The target is the N(2)-fixation sustaining protein CowN.

Target sequence, numbered from its first residue: MTRPNLHPDAANARYISFKDLDCDGNARLVMNLIEEFTADPAQKSPFWDYFLGKRNPKSGPKPDDLFLIHANINQIRELFEECGDDEAQDLLTWVEEACC

Starting nanobody, numbered sequentially along the chain: QVQLQESGGGLVQAGGSLRLSCAASGSVSSLEAVDWDRQAPGKQRELVATIFSDGSTNYADSVKGRFTISRDNAKNTVYLQMNSLKPEDTAVYYCNAFILTTSGEKEFYWGQGTQVTVSS

Predicted starting complex, target first:
Amino acid sequence: MTRPNLHPDAANARYISFKDLDCDGNARLVMNLIEEFTADPAQKSPFWDYFLGKRNPKSGPKPDDLFLIHANINQIRELFEECGDDEAQDLLTWVEEACC
Amino acid sequence: QVQLQESGGGLVQAGGSLRLSCAASGSVSSLEAVDWDRQAPGKQRELVATIFSDGSTNYADSVKGRFTISRDNAKNTVYLQMNSLKPEDTAVYYCNAFILTTSGEKEFYWGQGTQVTVSS
């Protein structure tokens, strides 16, 4: 039984994937997926307009991506589940578990 | 041009109440969403409460049952009613607003902050 290096949330994943623990980079990837999925008019909502607007405030400090993800984790999970993207869901779980 | 002004902070004894206000002025058509965040010295920023244009709300677990966010659309103002205050509620409170401007653009603005101090 060989076990290739897997994401930490894979069943019995090896720690080699922890060498890619760039929480900021993976948070940015989550944000890019959110932008991609919410570009679909079927996913348009006041919540997603608000969420994406927070990344680029007209005034005040820009919040980091990990804060935005953590504060809205349930909405993001629901979006990724509705879009049926298993890899996006796995990435989100990894960020939630490894970057808290 | 849009401005946010927080007010209503101050010193209060534990168990007491305060009401914070966040008033938007200038080229404002509507408040699409408003947050209250807070940050105590040496601590990370925390999202406290959010209210959306449809009236839906969301609260941090640490304030549920004690804080109530509400809005007065006629005044372009959002309130945070804070009851049963505890010393751990001591922080600078910031309102943040996602605003539909009179030119039709949606823009996010951050307030200046108002200090809340809860003494035991």
């Amino acid at each position: 039984m060989t076990r290739p290096n897997l994401h930490p949330d894979a069943a019995n994943a090896r720690y080699i994937s922890f060498k890619d623990l760039d929480c900021d980079g993976n948070a940015r990837l989550v944000m890019n997926l959110i932008e991609e999925f919410t570009a679909d008019p079927a996913q348009k909502s006041p919540f997603w307009d608000y969420f994406l607007g927070k990344r680029n405030p007209k005034s005040g400090p820009k919040p980091d991506d990990l804060f935005l993800i953590h504060a809205n984790i349930n909405q993001i999970r629901e979006l990724f589940e509705e879009c049926g993207d298993d890899e996006a869901q796995d990435l989100l779980t990894w960020v939630e578990e490894a970057c808290c | 041009q849009v401005q946010l002004q927080e007010s209503g902070g101050g010193l209060v004894q534990a168990g007491g109440s305060l009401r914070l206000s966040c008033a938007a002025s200038g080229s404002v058509s509507s408040l699409e969403a408003v947050d209250w965040d807070r940050q105590a010295p040496g601590k990370q920023r925390e999202l406290v409460a959010t209210i959306f244009s449809d009236g839906s709300t969301n609260y941090a677990d640490s304030v549920k049952g004690r804080f109530t966010i509400s809005r007065d659309n006629a005044k372009n103002t959002v309130y945070l009613q804070m009851n049963s205050l505890k010393p751990e509620d001591t922080a600078v409170y910031y309102c943040n607003a996602f605003i539909l401007t009179t030119s039709g653009e949606k823009e996010f603005y951050w307030g200046q902050g108002t200090q809340v101090t809860v003494s035991s």

Nothing described here was made or tested in a laboratory; the structures and the judgments about binding are all computed.

The first candidate carried tyrosine in place of Phe52, in the second binding loop (CDR2), and lysine in place of Phe108, in the third (CDR3). It was a poorer predicted binder than the starting design, which stayed on as the reference. In the reference, Phe52 lay against the target's Phe47 and Tyr50, while Phe108 sat among Tyr50, Gly53, Lys54 and Pro57 and paired backbone to backbone with Lys58. The model gave no reliable pose for the variant, so its new contacts cannot be read. Lysine probably suits position 108 badly, since it brings a positive charge close to two target lysines, but the two substitutions were not separated.

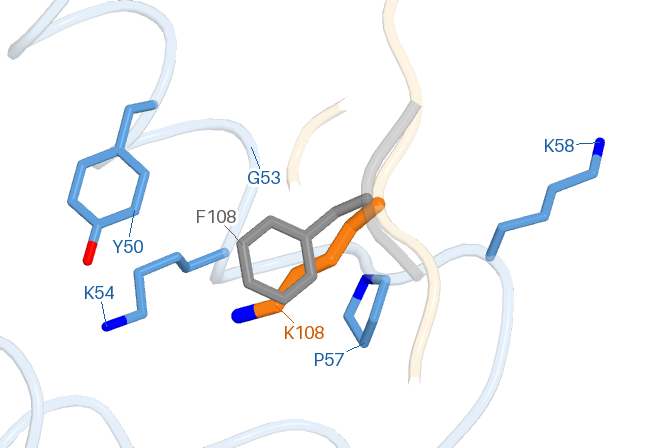
Lysine in place of Phe108, laid onto the earlier design's pose, with target residues Tyr50, Gly53, Lys54, Pro57 and Lys58; the old side chain is gray, the new one orange and the target's residues blue. Each close-up shows one of several predicted models, with close polar atoms joined by dashes; a bond that most other predictions lack is treated as absent in the text.

Next came tryptophan in place of Thr50 and isoleucine in place of Phe52, both in CDR2. This candidate was a far better predicted binder and became the new reference. Thr50 had made only slight contact with the target's Tyr50; Trp50 covered Phe47, Tyr50 and Gln75 and hydrogen-bonded to Asn72. Ile52 kept the contacts with Phe47 and Tyr50 and added Pro46. Elsewhere, the binder's Asp37 formed a salt bridge with Lys54, and Phe98 reached Gly53. A large aromatic side chain at 50 probably helps by covering more of this partly nonpolar surface, though the pair was tried only together.

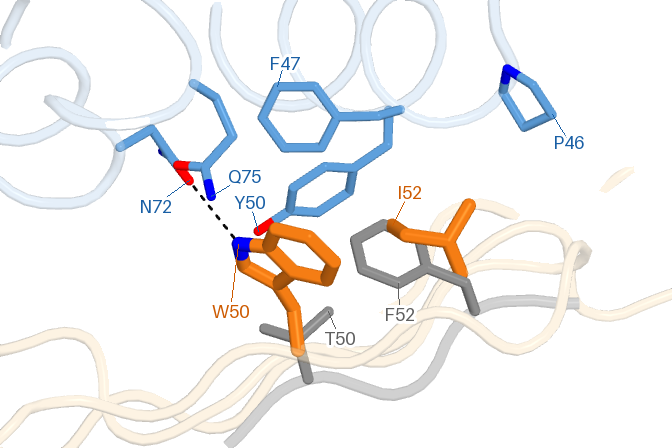
Tryptophan in place of Thr50 and isoleucine in place of Phe52, with target residues Pro46, Phe47, Tyr50, Asn72 and Gln75.

Leucine then went in place of Asp35, in the first binding loop (CDR1), together with leucine in place of Phe108. The result was a far poorer predicted binder, and the reference was kept. Asp35 had hydrogen-bonded to the target's Tyr50 and formed a salt bridge with Lys54; Phe108 still held its place against Tyr50, Gly53, Lys54 and Pro57. No trustworthy pose came out for the variant. Leucine has no charge to offer Lys54, a likely part of the problem, but the share of each substitution is unknown.

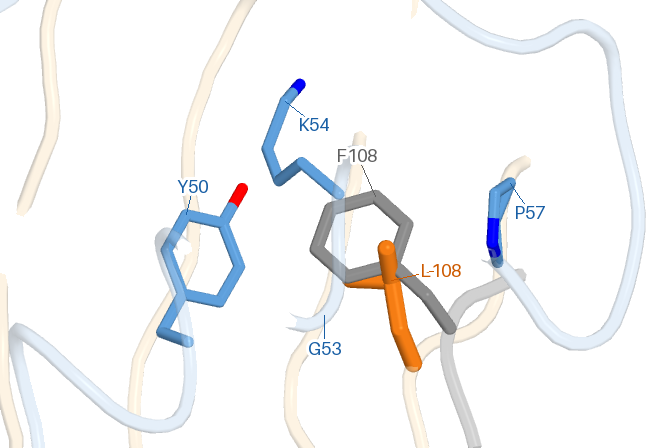
Leucine in place of Phe108, with target residues Tyr50, Gly53, Lys54 and Pro57.

Another candidate had methionine in place of Phe108 and nothing else. As a predicted binder it was about level with the reference, which was retained. Met108 kept every contact Phe108 had made, including the backbone pairing with Lys58; the only loss was contact between the binder's Trp110 and the target's Pro63. Methionine is also large and nonpolar, which probably explains why it could stand in for phenylalanine here.

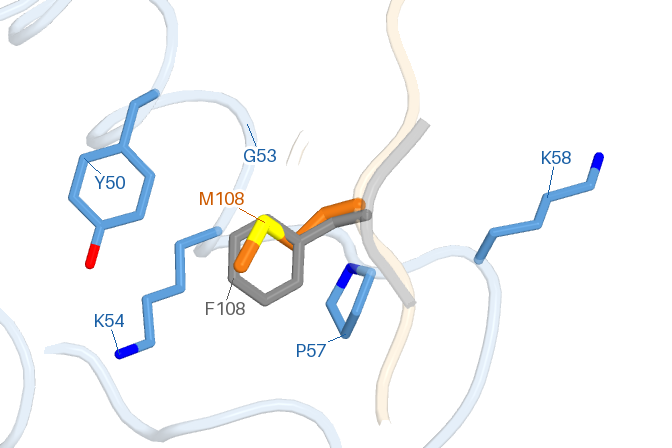
Methionine in place of Phe108, with target residues Tyr50, Gly53, Lys54, Pro57 and Lys58.

Alanine in place of Ser53, in CDR2, was combined with glycine in place of Phe98, in CDR3. This was a far poorer predicted binder than the reference, which remained. Ser53 had made only marginal contact with Pro46, whereas Phe98 had rested on Asp49, Tyr50 and Gly53. The variant's pose was too uncertain to interpret. Glycine has no side chain with which to replace the ring, a plausible cause, although the alanine came along with it.

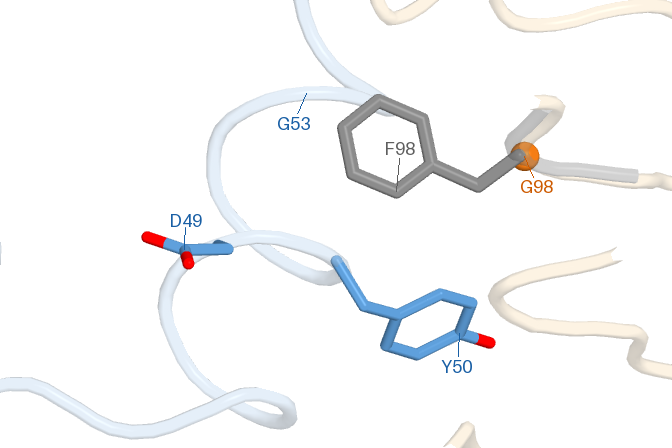
Glycine in place of Phe98, with target residues Asp49, Tyr50 and Gly53.

Leucine in place of Ala33, in CDR1, was tried alone. It made a far poorer predicted binder, so the reference did not change. Ala33 had sat against the target's Tyr50, and with leucine the model no longer settled on a dependable pose. Leucine is bulkier than alanine, and there may be too little room for it beside that ring.

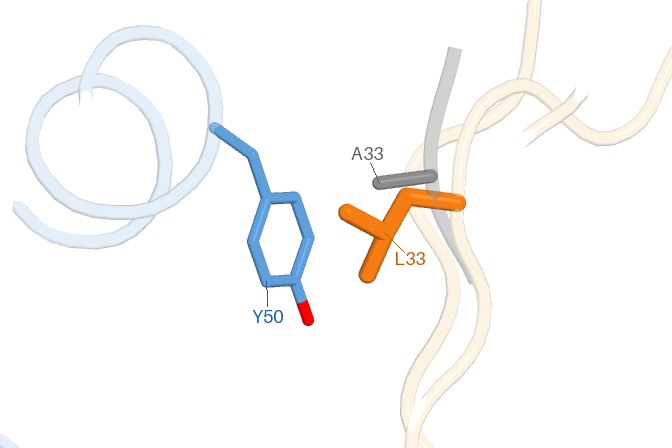
Leucine in place of Ala33, with target residue Tyr50.

The following candidate had glycine in place of Asp35, again as a single substitution. It was a far poorer predicted binder, and the reference stood. Only a trace of contact with Tyr50 survived at position 35, and the salt bridge with Lys54 was gone. Asn96 now hydrogen-bonded to Tyr50 and Trp110 touched Lys54, but Trp50 lost Asn72 and Gln75, and Ile52 lost Phe47. The likeliest reason is the missing negative charge opposite Lys54.

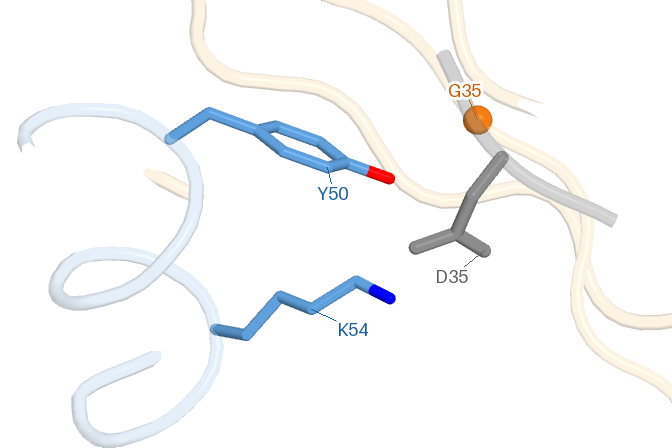
Glycine in place of Asp35, with target residues Tyr50 and Lys54.

Threonine in place of Ser53 came next, by itself. The two designs were practically equal as predicted binders, and the reference was not replaced. Thr53 rested more fully on the target's Pro46 than Ser53 had, presumably because of its extra methyl group, but this small gain in contact brought no clear benefit.

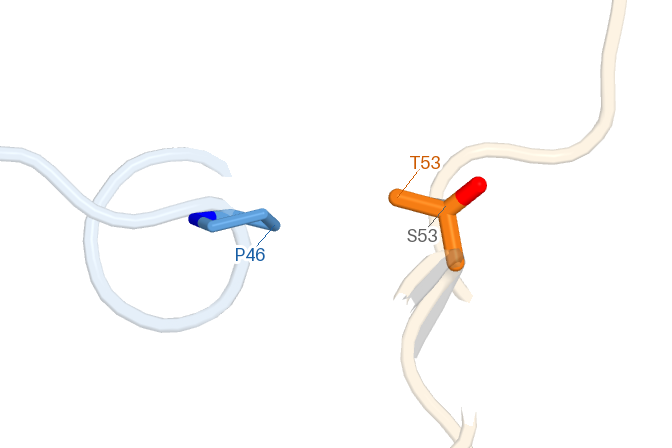
Threonine in place of Ser53, with target residue Pro46.

Threonine in place of Phe98 was paired with lysine in place of Tyr109, both in CDR3. The pair gave a far poorer predicted binder, and the reference was left as it was. Thr98 lost Asp49, Tyr50 and Gly53 altogether, while position 109 grazed Ser59 both before and after. Trp50 also lost Gln75 and Phe108 lost Tyr50, though Asp37 gained contact with Phe67. Threonine is probably too small and polar to replace phenylalanine here, but the effect of Lys109 was not isolated.

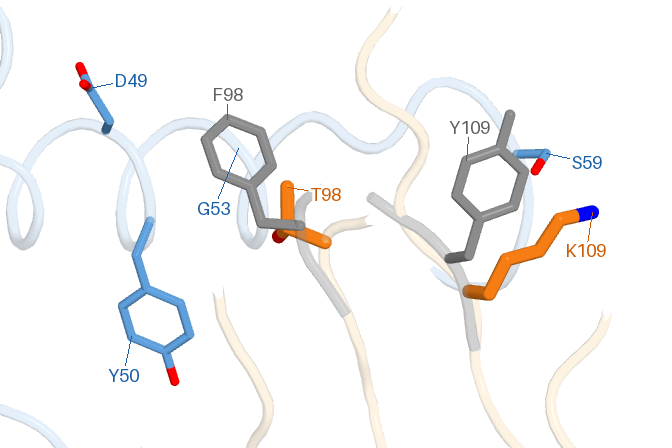
Threonine in place of Phe98 and lysine in place of Tyr109, with target residues Asp49, Tyr50, Gly53 and Ser59.

Asp35 was then exchanged for isoleucine, with no other substitution. This was a far poorer predicted binder, and the reference held. The hydrogen bond to Tyr50 and the salt bridge with Lys54 were at stake, and the model offered no pose firm enough to show what replaced them. A nonpolar side chain cannot answer the charge of Lys54, which probably accounts for much of the drop.

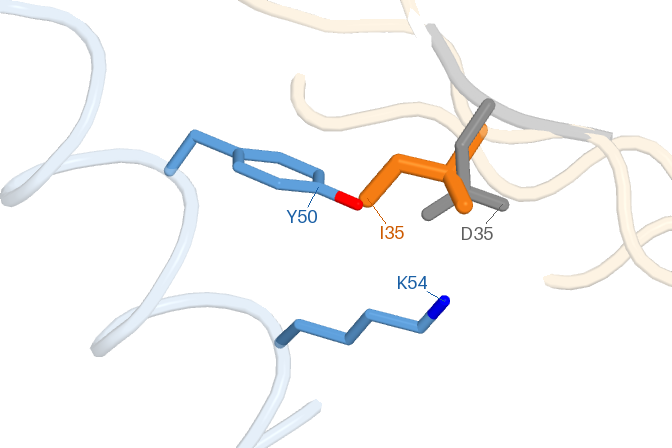
Isoleucine in place of Asp35, laid onto the earlier design's pose, with target residues Tyr50 and Lys54.

Three neighbors in CDR3 changed together: phenylalanine in place of Glu107, leucine in place of Phe108 and lysine in place of Tyr109. The candidate was a far poorer predicted binder than the reference, which stayed in use. Phe107 still covered Lys58, and Lys109 still only grazed Ser59. Leu108 kept Lys54, Pro57 and the backbone pairing with Lys58 but lost Tyr50 and Gly53, perhaps because it is smaller than phenylalanine. Glu105 gained a salt bridge with Lys58, while Asp37 lost its own with Lys54, Trp50 lost Tyr50 and Phe98 lost Gly53. No single substitution can be blamed.

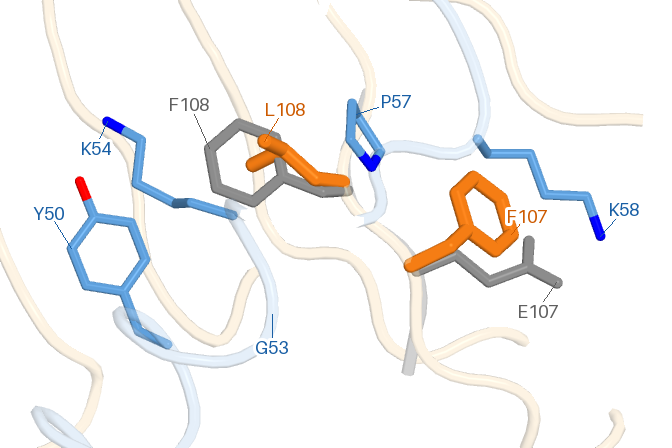
Phenylalanine in place of Glu107 and leucine in place of Phe108, with target residues Tyr50, Gly53, Lys54, Pro57 and Lys58.

A single substitution followed, leucine in place of Phe98. It was a better predicted binder and became the new reference. Leu98 kept contact with Asp49 but gave up Tyr50 and Gly53, so the contacts do not explain the gain. They do suggest that a nonpolar side chain smaller than phenylalanine can serve at this position.

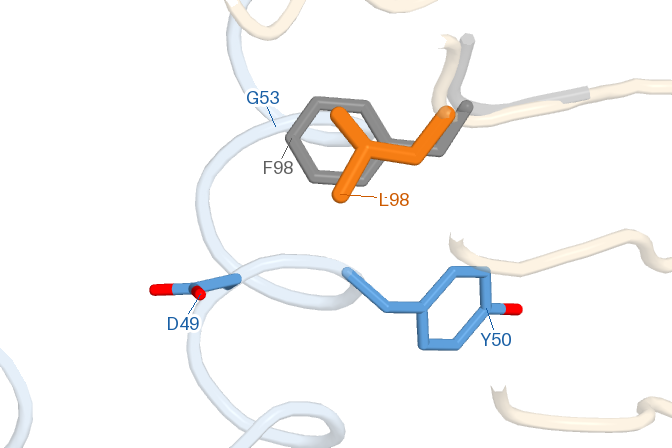
Leucine in place of Phe98, with target residues Asp49, Tyr50 and Gly53.

From that reference, one candidate took phenylalanine in place of Leu98, glutamate in place of Leu100 and aspartate in place of Glu107, all in CDR3. It was a better predicted binder and was carried forward as the reference. Phe98 again reached Asp49, Tyr50 and Gly53. Position 100 had no lasting contact with the target before or after. Asp107 still lay on Lys58, and its side chain now hydrogen-bonded to that residue's backbone. Glu105 formed a salt bridge with Lys58, and the side chain of Trp110 hydrogen-bonded to the backbone of Ser59. In exchange, Phe108 lost Pro57 and its backbone pairing with Lys58, and Tyr109 lost Lys58. Acidic side chains around Lys58 probably suit its positive charge, but the gain belongs to the three substitutions jointly.

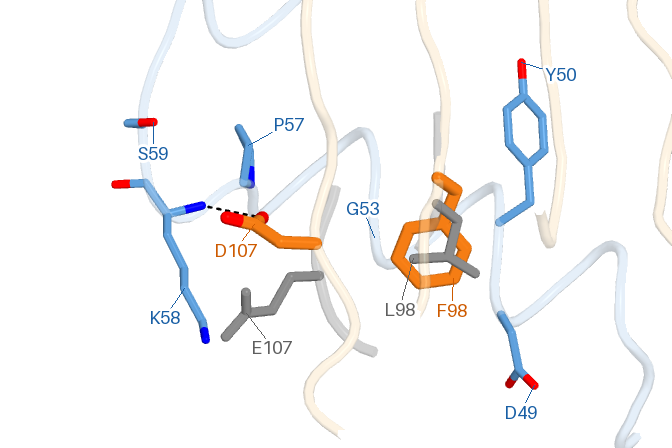
Phenylalanine in place of Leu98 and aspartate in place of Glu107, with target residues Asp49, Tyr50, Gly53, Pro57, Lys58 and Ser59.

Leucine in place of Ile52, asparagine in place of Ser53 and proline in place of Phe108 were tried as a set. They made a far poorer predicted binder, and the reference was unchanged. Ile52 had covered Pro46, Phe47 and Tyr50, Ser53 had only brushed Pro46, and Phe108 had held Tyr50, Gly53 and Lys54. The variant's pose could not be relied on. Proline is smaller than phenylalanine and lacks its aromatic ring, a possible cause, but the three effects cannot be told apart.

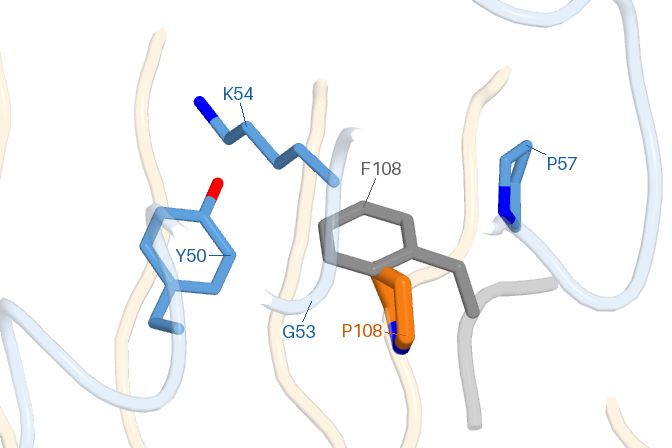
Proline in place of Phe108, with target residues Tyr50, Gly53, Lys54 and Pro57.

The next set was tyrosine in place of Asp35, phenylalanine in place of Asn96 and methionine in place of Phe98. It was a poorer predicted binder, and the reference was kept. The binder shifted on the target. Tyr35 touched Pro46 and Tyr50 and hydrogen-bonded to the backbone of Pro46, but the salt bridge with Lys54 was lost. Phe96 gained Tyr50, Gly53 and Lys54, while Met98 had no steady contact. Asp37 and Leu47 moved onto Tyr50, Ala33 left it, Leu47 lost Ala71 and Arg45 lost Phe67. The new contacts apparently did not make up for the lost ones, among them the charge pairing at 35.

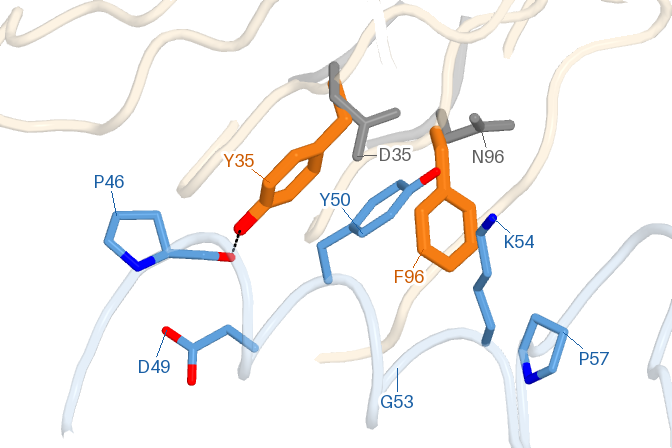
Tyrosine in place of Asp35 and phenylalanine in place of Asn96, with the old binder laid onto the new pose and target residues Pro46, Asp49, Tyr50, Gly53, Lys54 and Pro57.

Valine in place of Trp50, tyrosine in place of Ile52 and tryptophan in place of Asp107 gave a far poorer predicted binder, and the reference remained in place. Val50 kept only Tyr50, losing Phe47, Gln75 and the hydrogen bond to Asn72. Tyr52 lost Pro46. Trp107 still lay on Lys58 but without the hydrogen bond to its backbone; Glu105 lost its salt bridge with Lys58, and Trp110 its hydrogen bond to Ser59. Phe108 regained Pro57 and the backbone pairing with Lys58, and Tyr109 regained Lys58. Valine is probably too small to cover what tryptophan did, though the other two substitutions may also have contributed.

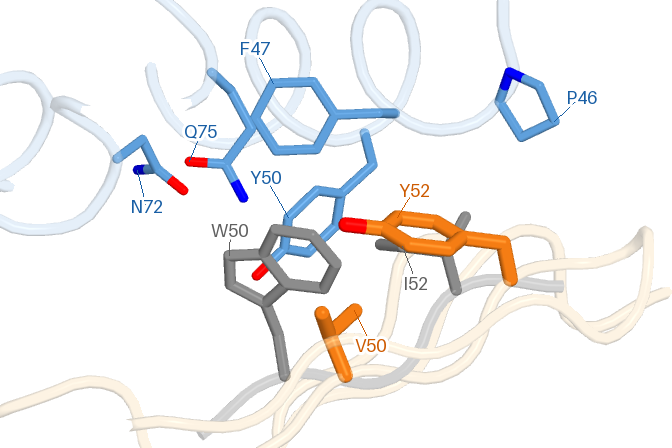
Valine in place of Trp50 and tyrosine in place of Ile52, with target residues Pro46, Phe47, Tyr50, Asn72 and Gln75.

Threonine in place of Asp35, threonine in place of Ser53 and leucine in place of Asp107 were also combined. This candidate was a far poorer predicted binder and did not displace the reference. At stake were the Asp35 contacts with Tyr50 and Lys54 and the Asp107 contacts with Lys58, and no pose was clear enough to show what became of them. Two negative charges near target lysines were removed at once, which probably hurt, but their shares are unknown.

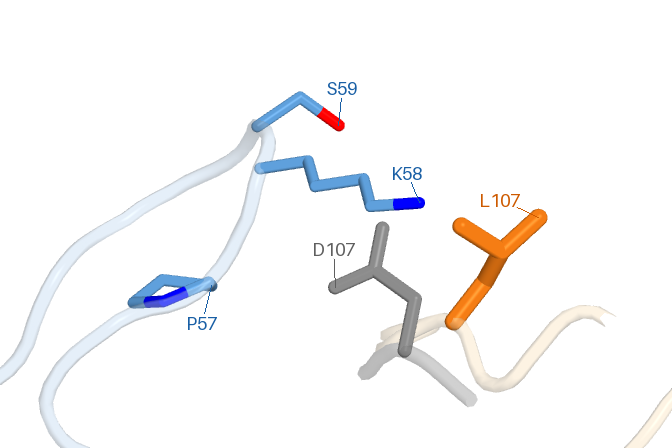
Leucine in place of Asp107, laid onto the earlier design's pose, with target residues Pro57, Lys58 and Ser59.

The best design overall was therefore the one with Phe98, Glu100 and Asp107. It differs from the starting nanobody by Trp50, Ile52, Glu100 and Asp107, and is a far better predicted binder.

Best design: QVQLQESGGGLVQAGGSLRLSCAASGSVSSLEAVDWDRQAPGKQRELVAWIISDGSTNYADSVKGRFTISRDNAKNTVYLQMNSLKPEDTAVYYCNAFIETTSGEKDFYWGQGTQVTVSS

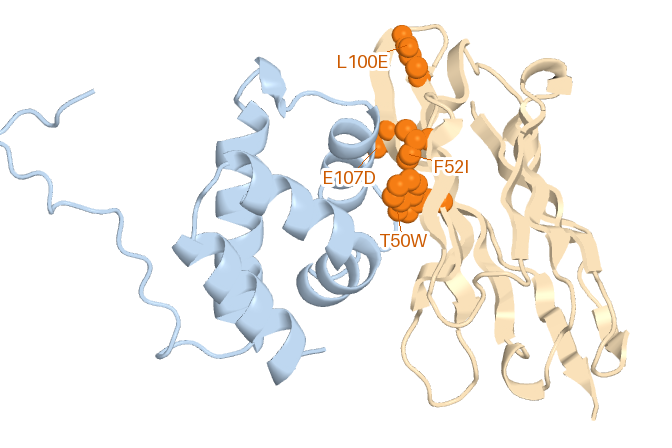
The whole complex of the best design, with the target pale blue, the binder pale orange and the side chains that differ from the start shown as orange spheres.

What the predictions favor is a binder that covers the target's Tyr50 and its nonpolar neighbors while placing negative charge beside Lys54 and Lys58. The clearest requirement is aspartate at 35: glycine and isoleucine each failed there alone, and leucine, tyrosine and threonine appeared only in poorer combinations. Position 33 favors a small residue, since leucine alone was much worse than alanine.

In CDR2, a large aromatic residue at 50 looks valuable and isoleucine at 52 goes well with it, though neither was tested alone. Position 53 matters less, at least for the exchange of serine for threonine. In CDR3, position 98 favors a nonpolar side chain that reaches Asp49. Leucine alone improved on phenylalanine, yet phenylalanine returned in the best design alongside other substitutions, so the choice between them is open; glycine, threonine and methionine appeared there only in poorer combinations. Position 108 favors a large nonpolar side chain, with phenylalanine and methionine about equal, while lysine, leucine and proline came only in combinations that did worse.

Acidic residues at 105 and 107 appear to suit Lys58, with aspartate at 107 part of the best design, though its own contribution was never isolated. The predictions advise against giving up the charge at 35, crowding position 33, or shrinking the side chain at 50.